Researcher: The target is a Roadblock/LAMTOR2 domain-containing protein from Ferriphaselus, possibly just one domain of it: MSDLNGVTQRLLKQVSGCMGVGVVEIESGLLISVAHNVSYLDEYFVESAAAAAVDIFRGRTVVTIEKLLSDQRGEQVSNLINEVQISTNSTYIFMAPVPGKPHMLLVMVTARKTNLGMGWVALRGALSEIAPHCP

The starting binder is a nanobody: QVQLVESGGGLVQPGGSLRLSCVDSRSIEKYFSLNWYRQAPGKERELVAALLRRGYTLYADSVKGRFTISRDNAKNTVYLQMRDLKPEDTAVYYCNLNSYSSTEPSPWGQGTQVTVSS

Predicted starting complex, target first:
């Protein structure tokens, strides 16, 4: 039986080097689903990471840029960012909103050994699978 | 292994009300998302309501304004108050509670049947 938790669990197992997968509600910054294989992660870290992901994707800075572009173009610019990829010293982070459910954000964190192209293929496949299960 | 126990279902006429309960033998305070799902015959299980941290709630569009999710930590119980029930609400209702743990996925209980018919 497929559900939000099933999709996050499958993505975690399918992607070599994947450390964690989360689904975050954008308006609240709160976690709806998480799967990870890192035994030392605690609730504070996981919740803080979820809030940070939303801030990067739809935070005040992004909204400010959208407003400036709207004024310059004379038309509404919203939901400017479609995908985010971040490389840290030790990880890759992939983020994209769920198709048809733009208030839901899928986040995947991997080790640096993960192939970026393969990571995106897997994430986009998971986005299609998870969409009908999001509220 | 601990199972979630759903109860409170039954046969009700359209426009009626039911309150479903979900009891976990362990504390529910550690879960970051307390969820109600439903599954009608021949359909996939769908998320109906979620109670997240800080009291934030999410509802499927089809039940918004009619259903209310809540919790009682002292009783380790999650509730779904259903009002203005419609025939399309007929389904088996399940609760499922999400934790931060990297271990076992949350098990599914047997569910509780809600039938709405005249």
């Amino acid at each position: 039986m497929s559900d939000l938790n099933g999709v996050t669990q499958r993505l975690l197992k399918q992607v070599s080097g994947c450390m964690g997968v989360g689904v975050v509600e954008i308006e609240s910054g709160l976690l709806i689903s998480v799967a990870h294989n890192v035994s030392y992660l605690d609730e504070y870290f996981v919740e803080s990471a979820a809030a940070a992901a939303v801030d990067i994707f739809r935070g005040r800075t992004v909204v400010t840029i959208e407003k400036l572009l709207s004024d310059q173009r004379g038309e509404q610019v919203s939901n400017l960012i479609n995908e985010v990829q971040i490389s840290t010293n030790s990880t890759y982070i992939f983020m994209a909103p769920v198709p048809g459910k733009p208030h839901m954000l899928l986040v995947m964190v991997t080790a640096r050994k993960t192939n970026l192209g393969m990571g995106w293929v897997a994430l986009r496949g998971a986005l299609s699978e998870i969409a009908p299960h999001c509220p | 292994q601990v199972q979630l126990v759903e109860s409170g279902g039954g046969l009700v006429q359209p426009g009626g009300s039911l309150r479903l309960s979900c009891v976990d033998s362990r504390s529910i305070e550690k879960y970051f998302s307390l969820n109600w799902y439903r599954q009608a015959p021949g359909k996939e299980r769908e998320l109906v309501a979620a109670l997240l941290r800080r009291g934030y709630t999410l509802y499927a569009d089809s039940v918004k304004g009619r259903f209310t999710i809540s919790r009682d930590n002292a009783k380790n119980t999650v509730y779904l108050q259903m009002r203005d029930l419609k025939p399309e609400d007929t389904a088996v209702y399940y609760c499922n509670l999400n934790s931060y743990s990297s271990t076992e996925p949350s098990p599914w209980g047997q569910g509780t049947q809600v039938t709405v018919s005249s």

Numbering sequentially along each chain, how does it sit?

Modeller: Its CDR1 and CDR2 cover the target's L30 to V34 strand, with binder Y56 hydrogen-bonding to target E25 and binder R53 salt-bridging to target E47. In CDR3, Y100 lies against target L31 and the helix carrying E43, V46 and E47. All structures and binding effects here are computed, not measured. The baseline is the best design so far.

Researcher: The first trial is R54M+Y56I+S102H. R54 hydrogen-bonds to the target's S28 backbone, Y56 to its E25, and S102 touches its H36. What happens?

Modeller: Predicted affinity is lower. H102 adds contact with target S39, but M54 and I56 cannot make those hydrogen bonds, which may explain the loss.

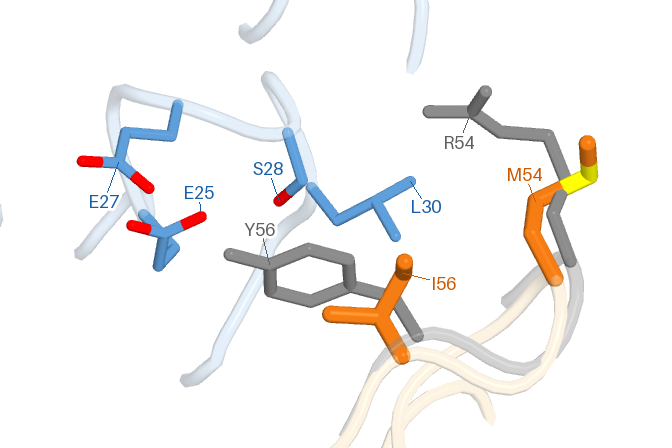
Y56I and R54M near target E25, E27, S28 and L30, with old side chains gray, new ones orange and target residues blue. Each close-up shows one of several predicted models, with close polar atoms joined by dashes; the text follows the consensus of the predictions, so the two can differ.

Researcher: What about F32H+Y59M+Y100L? F32 covers target L31 to V34, Y59 grazes target P135, and Y100 hydrogen-bonds to target H36 and E47.

Modeller: The calculation strongly disfavors it and finds no reliable binding arrangement. Leucine lacks Y100's ring and hydroxyl, a plausible cost, though any of the edits could contribute.

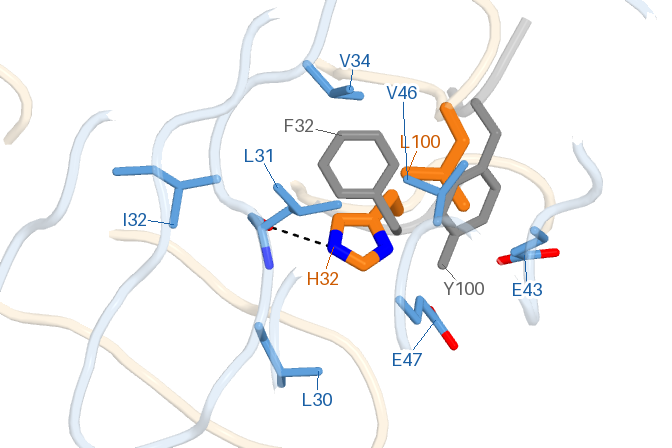
Y100L and F32H near target L31, I32, V34 and E47.

Researcher: And A50Y alone? This CDR2 alanine has no lasting target contact.

Modeller: The predicted effect is negative. The tyrosine reaches target I32 and P135, so the new contacts don't explain the result.

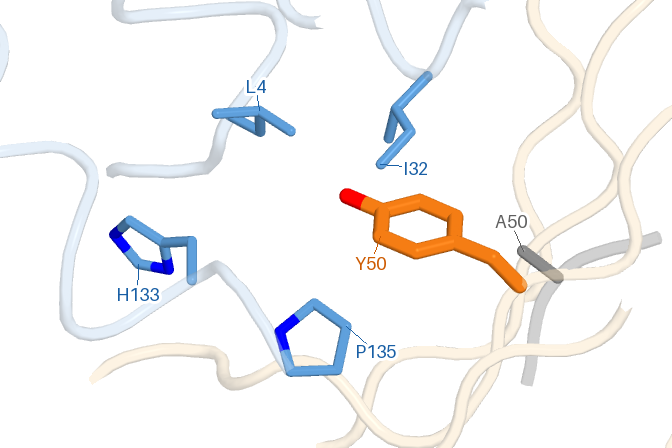
A50Y near target L4, I32, H133 and P135.

Researcher: How about Y56R? Besides bonding to target E25, Y56 rests on target S28 and L30.

Modeller: Predicted affinity is higher, and this becomes the baseline. Arginine keeps the S28 and L30 contacts and forms salt bridges with target E25 and E27. Its long, positive side chain probably suits this acidic patch.

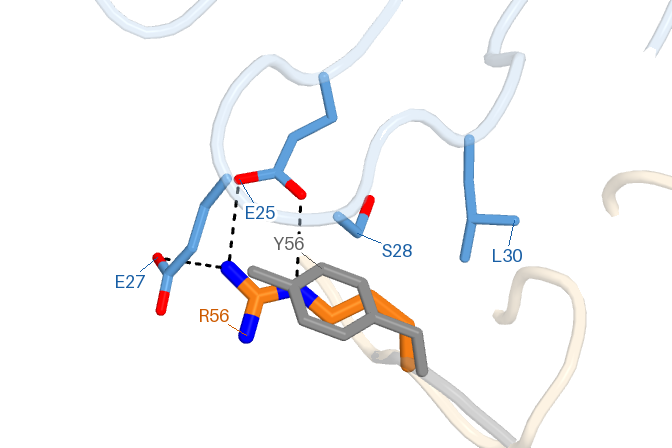
Y56R near target E25, E27, S28 and L30.

Researcher: Next is R53K+R54K+S99N. R53 salt-bridges to target E43 and E47, R54 bonds to the target's S28 backbone, and S99 skims target V34.

Modeller: The calculation disfavors it. K53 keeps both bridges and N99 changes little, but K54 loses hold of the target. Charge alone may not replace arginine's reach and hydrogen bonding there.

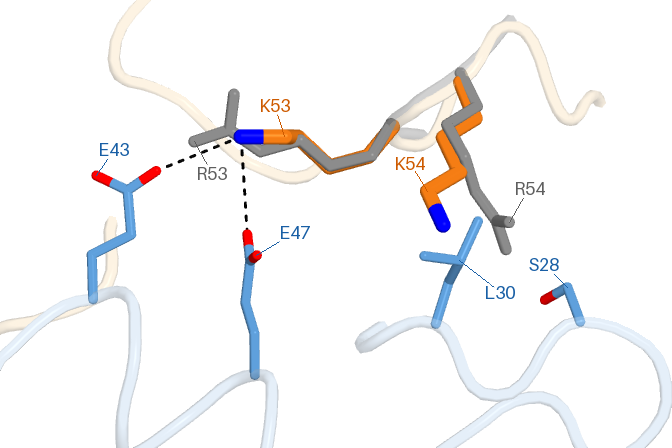
R53K and R54K near target S28, L30, E43 and E47.

Researcher: What does S33I do? This CDR1 serine only brushes target I32.

Modeller: Its predicted effect is negative. Isoleucine settles against target L31, I32 and S33, but binder F32 loses part of its contact and binder R54 its backbone bond. The added bulk may displace neighbors.

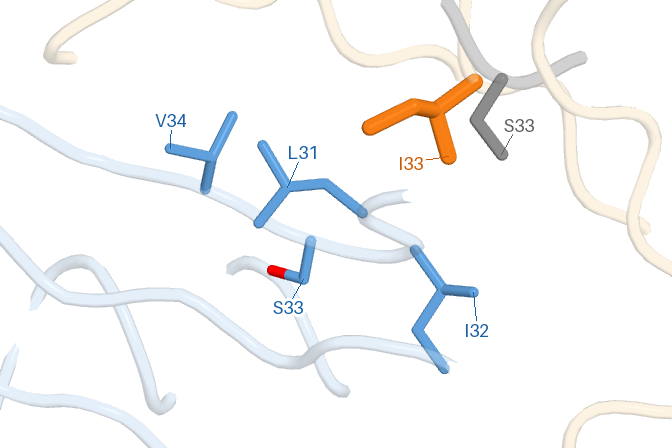
S33I near target L31, I32, S33 and V34.

Researcher: And A50Y with R56 present, again replacing an alanine without steady contact?

Modeller: Predicted affinity is essentially unchanged, so A50 stays. Y50 touches target I32 and P135 and bonds to the target's H133 backbone. Binder Y37 and N96 also gain hydrogen bonds, while binder N98 loses one to target I32, perhaps offsetting the gains.

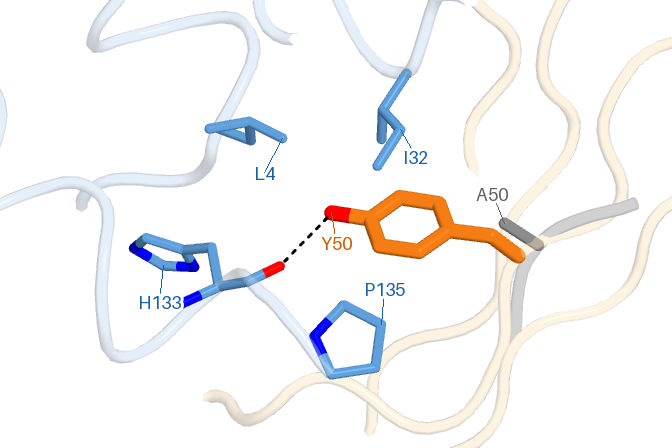
A50Y near target L4, I32, H133 and P135.

Researcher: What about S33I+L34P+A50Y? Binder S33 brushes target I32, while L34 and A50 make no steady contact.

Modeller: The calculation favors it, and all three edits enter the baseline. I33 covers target L31 and I32 as binder F32 withdraws. Y50 bonds to the target's H133 backbone, and framework Y37 bonds to target L4 and H133. P34 stays off the target but might reshape CDR1 to accommodate the others. Neither S33I nor A50Y helps alone, and L34P is untested alone, so credit goes to the combination.

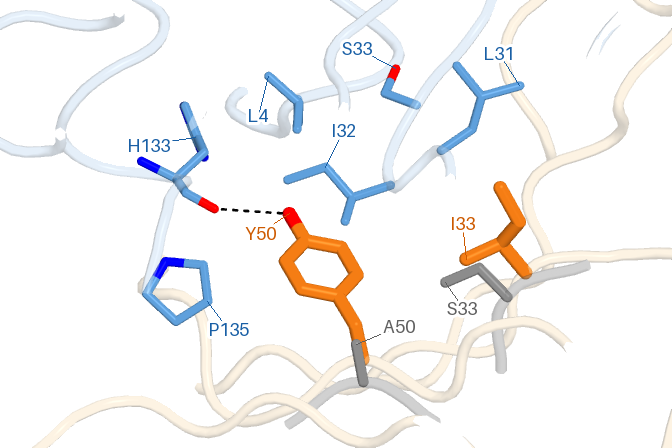
A50Y and S33I near target L31, I32, H133 and P135.

Researcher: Now Y50W+L52F+S101A. Y50 contacts target H133 and P135, L52 sits on target L30 and I32, and S101 grazes target H36.

Modeller: Predicted affinity is much lower, with no dependable pose. Two larger rings may crowd the target's strand, and tryptophan lacks Y50's hydroxyl.

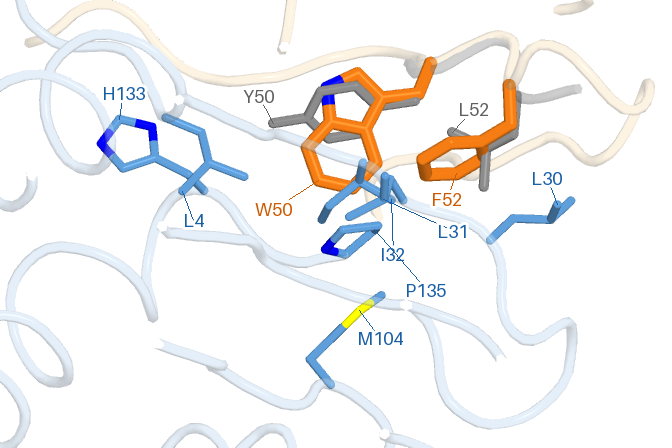
L52F and Y50W, laid onto the earlier design's pose, near target L30, I32, H133 and P135.

Researcher: And Y50V+R56S+S99L? Y50 bonds to target H133, R56 bridges target E25 and E27, and S99 skims target N5 and V34.

Modeller: The predicted effect is negative. V50 touches only target I32, S56 scarcely reaches target L30, and L99 makes no stable contact. Losing the salt bridges and the H133 bond probably outweighs binder N98's new hydrogen bonds to the strand.

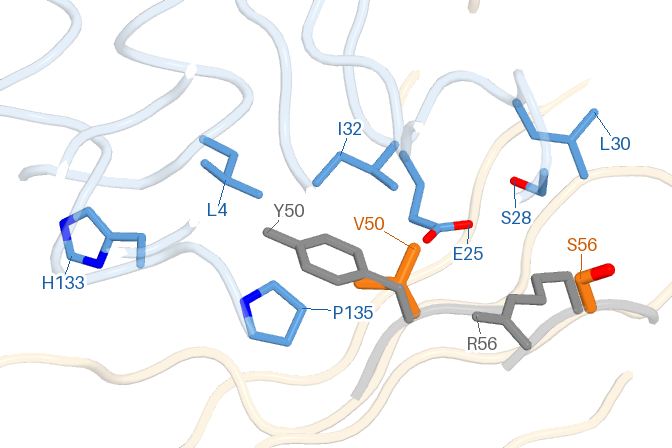
R56S and Y50V near target E25, L30, I32 and H133.

Researcher: How does Y50P+E104L+P105I fare? Y50 holds target H133 and P135, E104 bonds to target Q9 and salt-bridges to target K13, and P105 touches that Q9.

Modeller: It is strongly disfavored by the calculation, and its placement is uncertain. Proline at 50 could distort the binder's strand as well as remove the tyrosine's contacts, though the edits aren't separated.

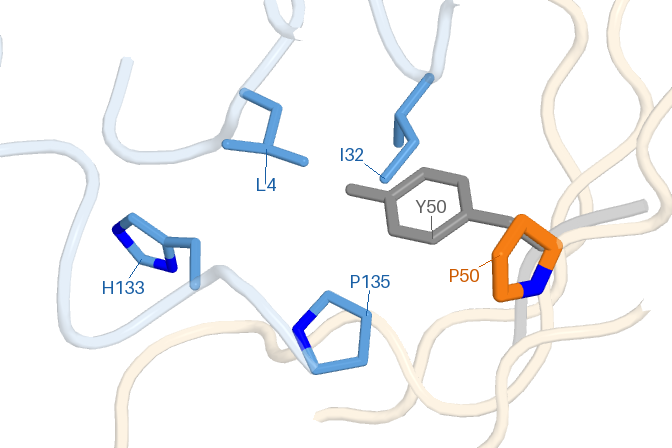
Y50P near target L4, I32, H133 and P135.

Researcher: Then Y31V+R56H+S102L? Y31 touches target E43, R56 pairs with target E25 and E27, and S102 grazes target Q9, V34 and A35.

Modeller: Predicted affinity is lower. L102 reaches target H36 and N37, but V31 loses contact and H56 keeps only target L30. Histidine, shorter and mostly uncharged, is probably a poor partner for the glutamates.

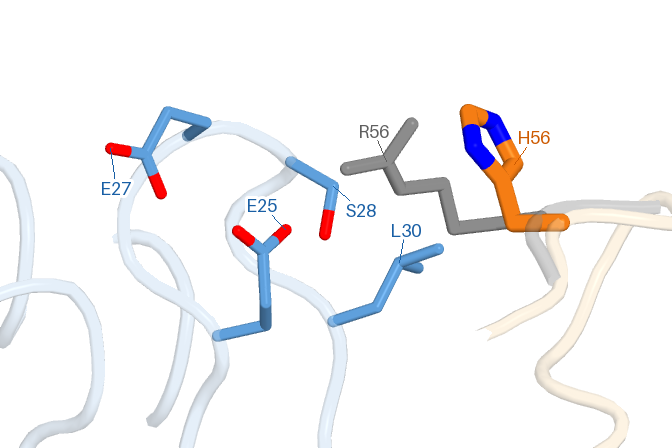
R56H near target E25, E27, S28 and L30.

Researcher: What about L52W+N98F+S99T? L52 rests on target L30 and I32, N98 hydrogen-bonds to target N5, and S99 skims target N5 and V34.

Modeller: The predicted effect is strongly negative, and no trustworthy pose emerges. As with L52F, a ring at 52 may not fit, but phenylalanine at 98 also adds bulk and cannot keep the side-chain hydrogen bond.

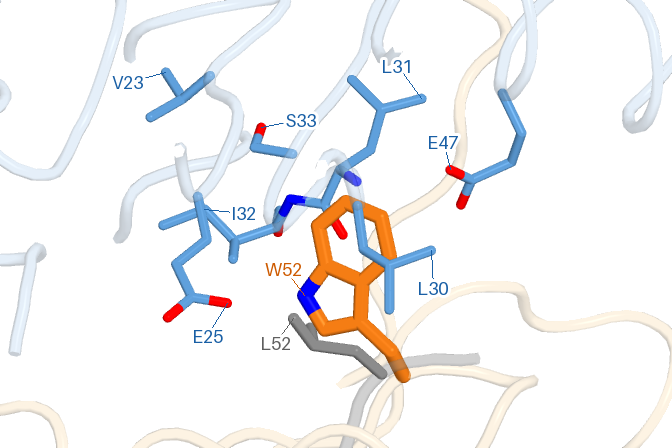
L52W, laid onto the earlier design's pose, near target L30, L31 and I32.

Researcher: And E104G alone? E104 has a backbone bond to target Q9 and a salt bridge to target K13.

Modeller: The calculation is about neutral, so the baseline stands. Glycine hardly touches Q9, the bridge disappears, and binder Y37, N98 and T103 each lose a hydrogen bond. Those interactions apparently add little net benefit.

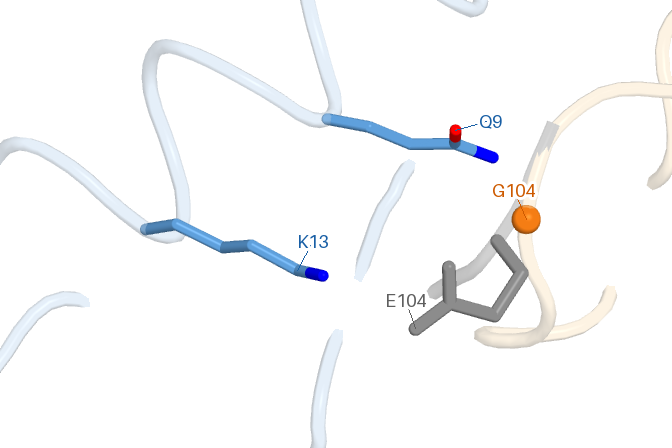
E104G near target Q9 and K13.

Researcher: What about F32I+T103S+E104G? F32 now has no steady contact, T103 touches target L12, K13 and N37, and E104 holds target Q9 and K13.

Modeller: Predicted affinity is higher, making this the baseline. The new side chains contact little or nothing. Instead, binder Y31 spreads onto target Y44 and E47, and binder R53 bridges to that E47, although binder N96 and Y100 lose hydrogen bonds. Smaller residues may let the loops settle differently, but no single edit can be credited.

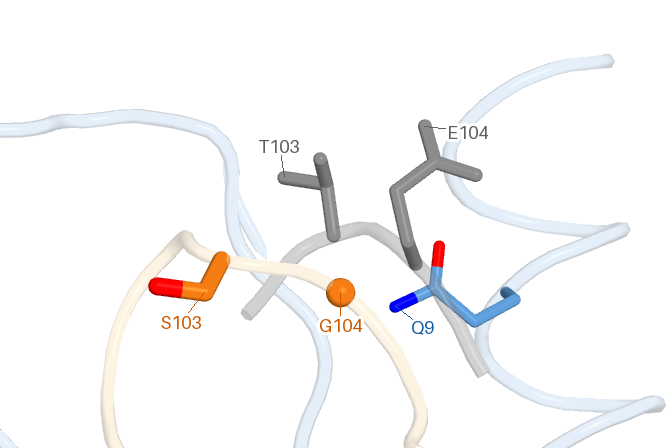
T103S and E104G near target Q9, with the old binder laid onto the new pose.

Researcher: And Y31W+I33Y+S102W? Y31 lies on target E43, Y44 and E47, I33 on target L31 and I32, and S102 on target H36 and N37.

Modeller: The calculation strongly disfavors it, leaving no credible pose. Enlarging three residues already touching the target probably overfills the interface.

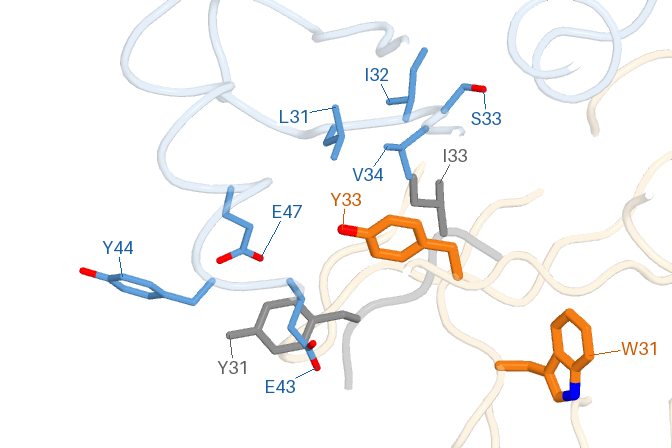
I33Y and Y31W near target L31, I32, E43, Y44 and E47.

Researcher: Which design is best overall?

Modeller: It carries F32I+S33I+L34P+A50Y+Y56R+T103S+E104G, with a confidently modelled interface and much higher predicted affinity than the start.

Its sequence is: QVQLVESGGGLVQPGGSLRLSCVDSRSIEKYIIPNWYRQAPGKERELVAYLLRRGRTLYADSVKGRFTISRDNAKNTVYLQMRDLKPEDTAVYYCNLNSYSSSGPSPWGQGTQVTVSS

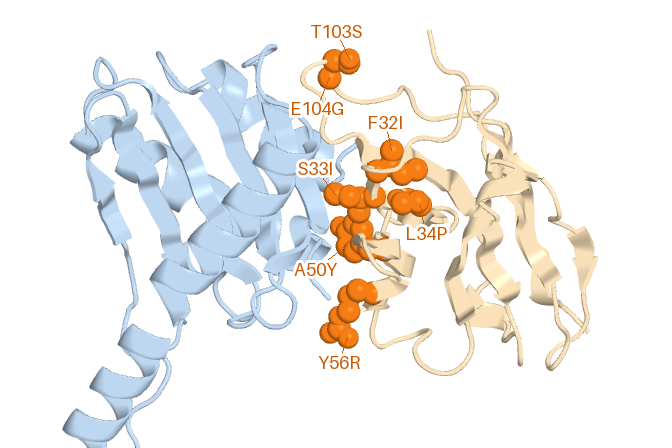
The whole final complex, with the target pale blue, the binder pale orange and side chains differing from the start as orange spheres.

Researcher: So what does this target want from a binder?

Modeller: The predictions favor positive charge against its acidic patches: binder R56 for target E25 and E27, the clearest single gain, and binder R53 and R54 for target E47. They favor moderate hydrophobic side chains, binder I33 and L52, over the target's L30 to I32 stretch. Binder Y31 and Y100 cover the helix around target E47, while binder Y37 and Y50 hydrogen-bond to target H133. I33 and Y50 are favored only together with P34, and small residues at binder 103 and 104 only together with F32I.

The predictions argue against shorter, uncharged residues at binder 56, replacing R54 or Y100, proline at 50, and bulkier rings at 31, 33, 50, 52, 98 or 102, though all these warnings come from combined edits.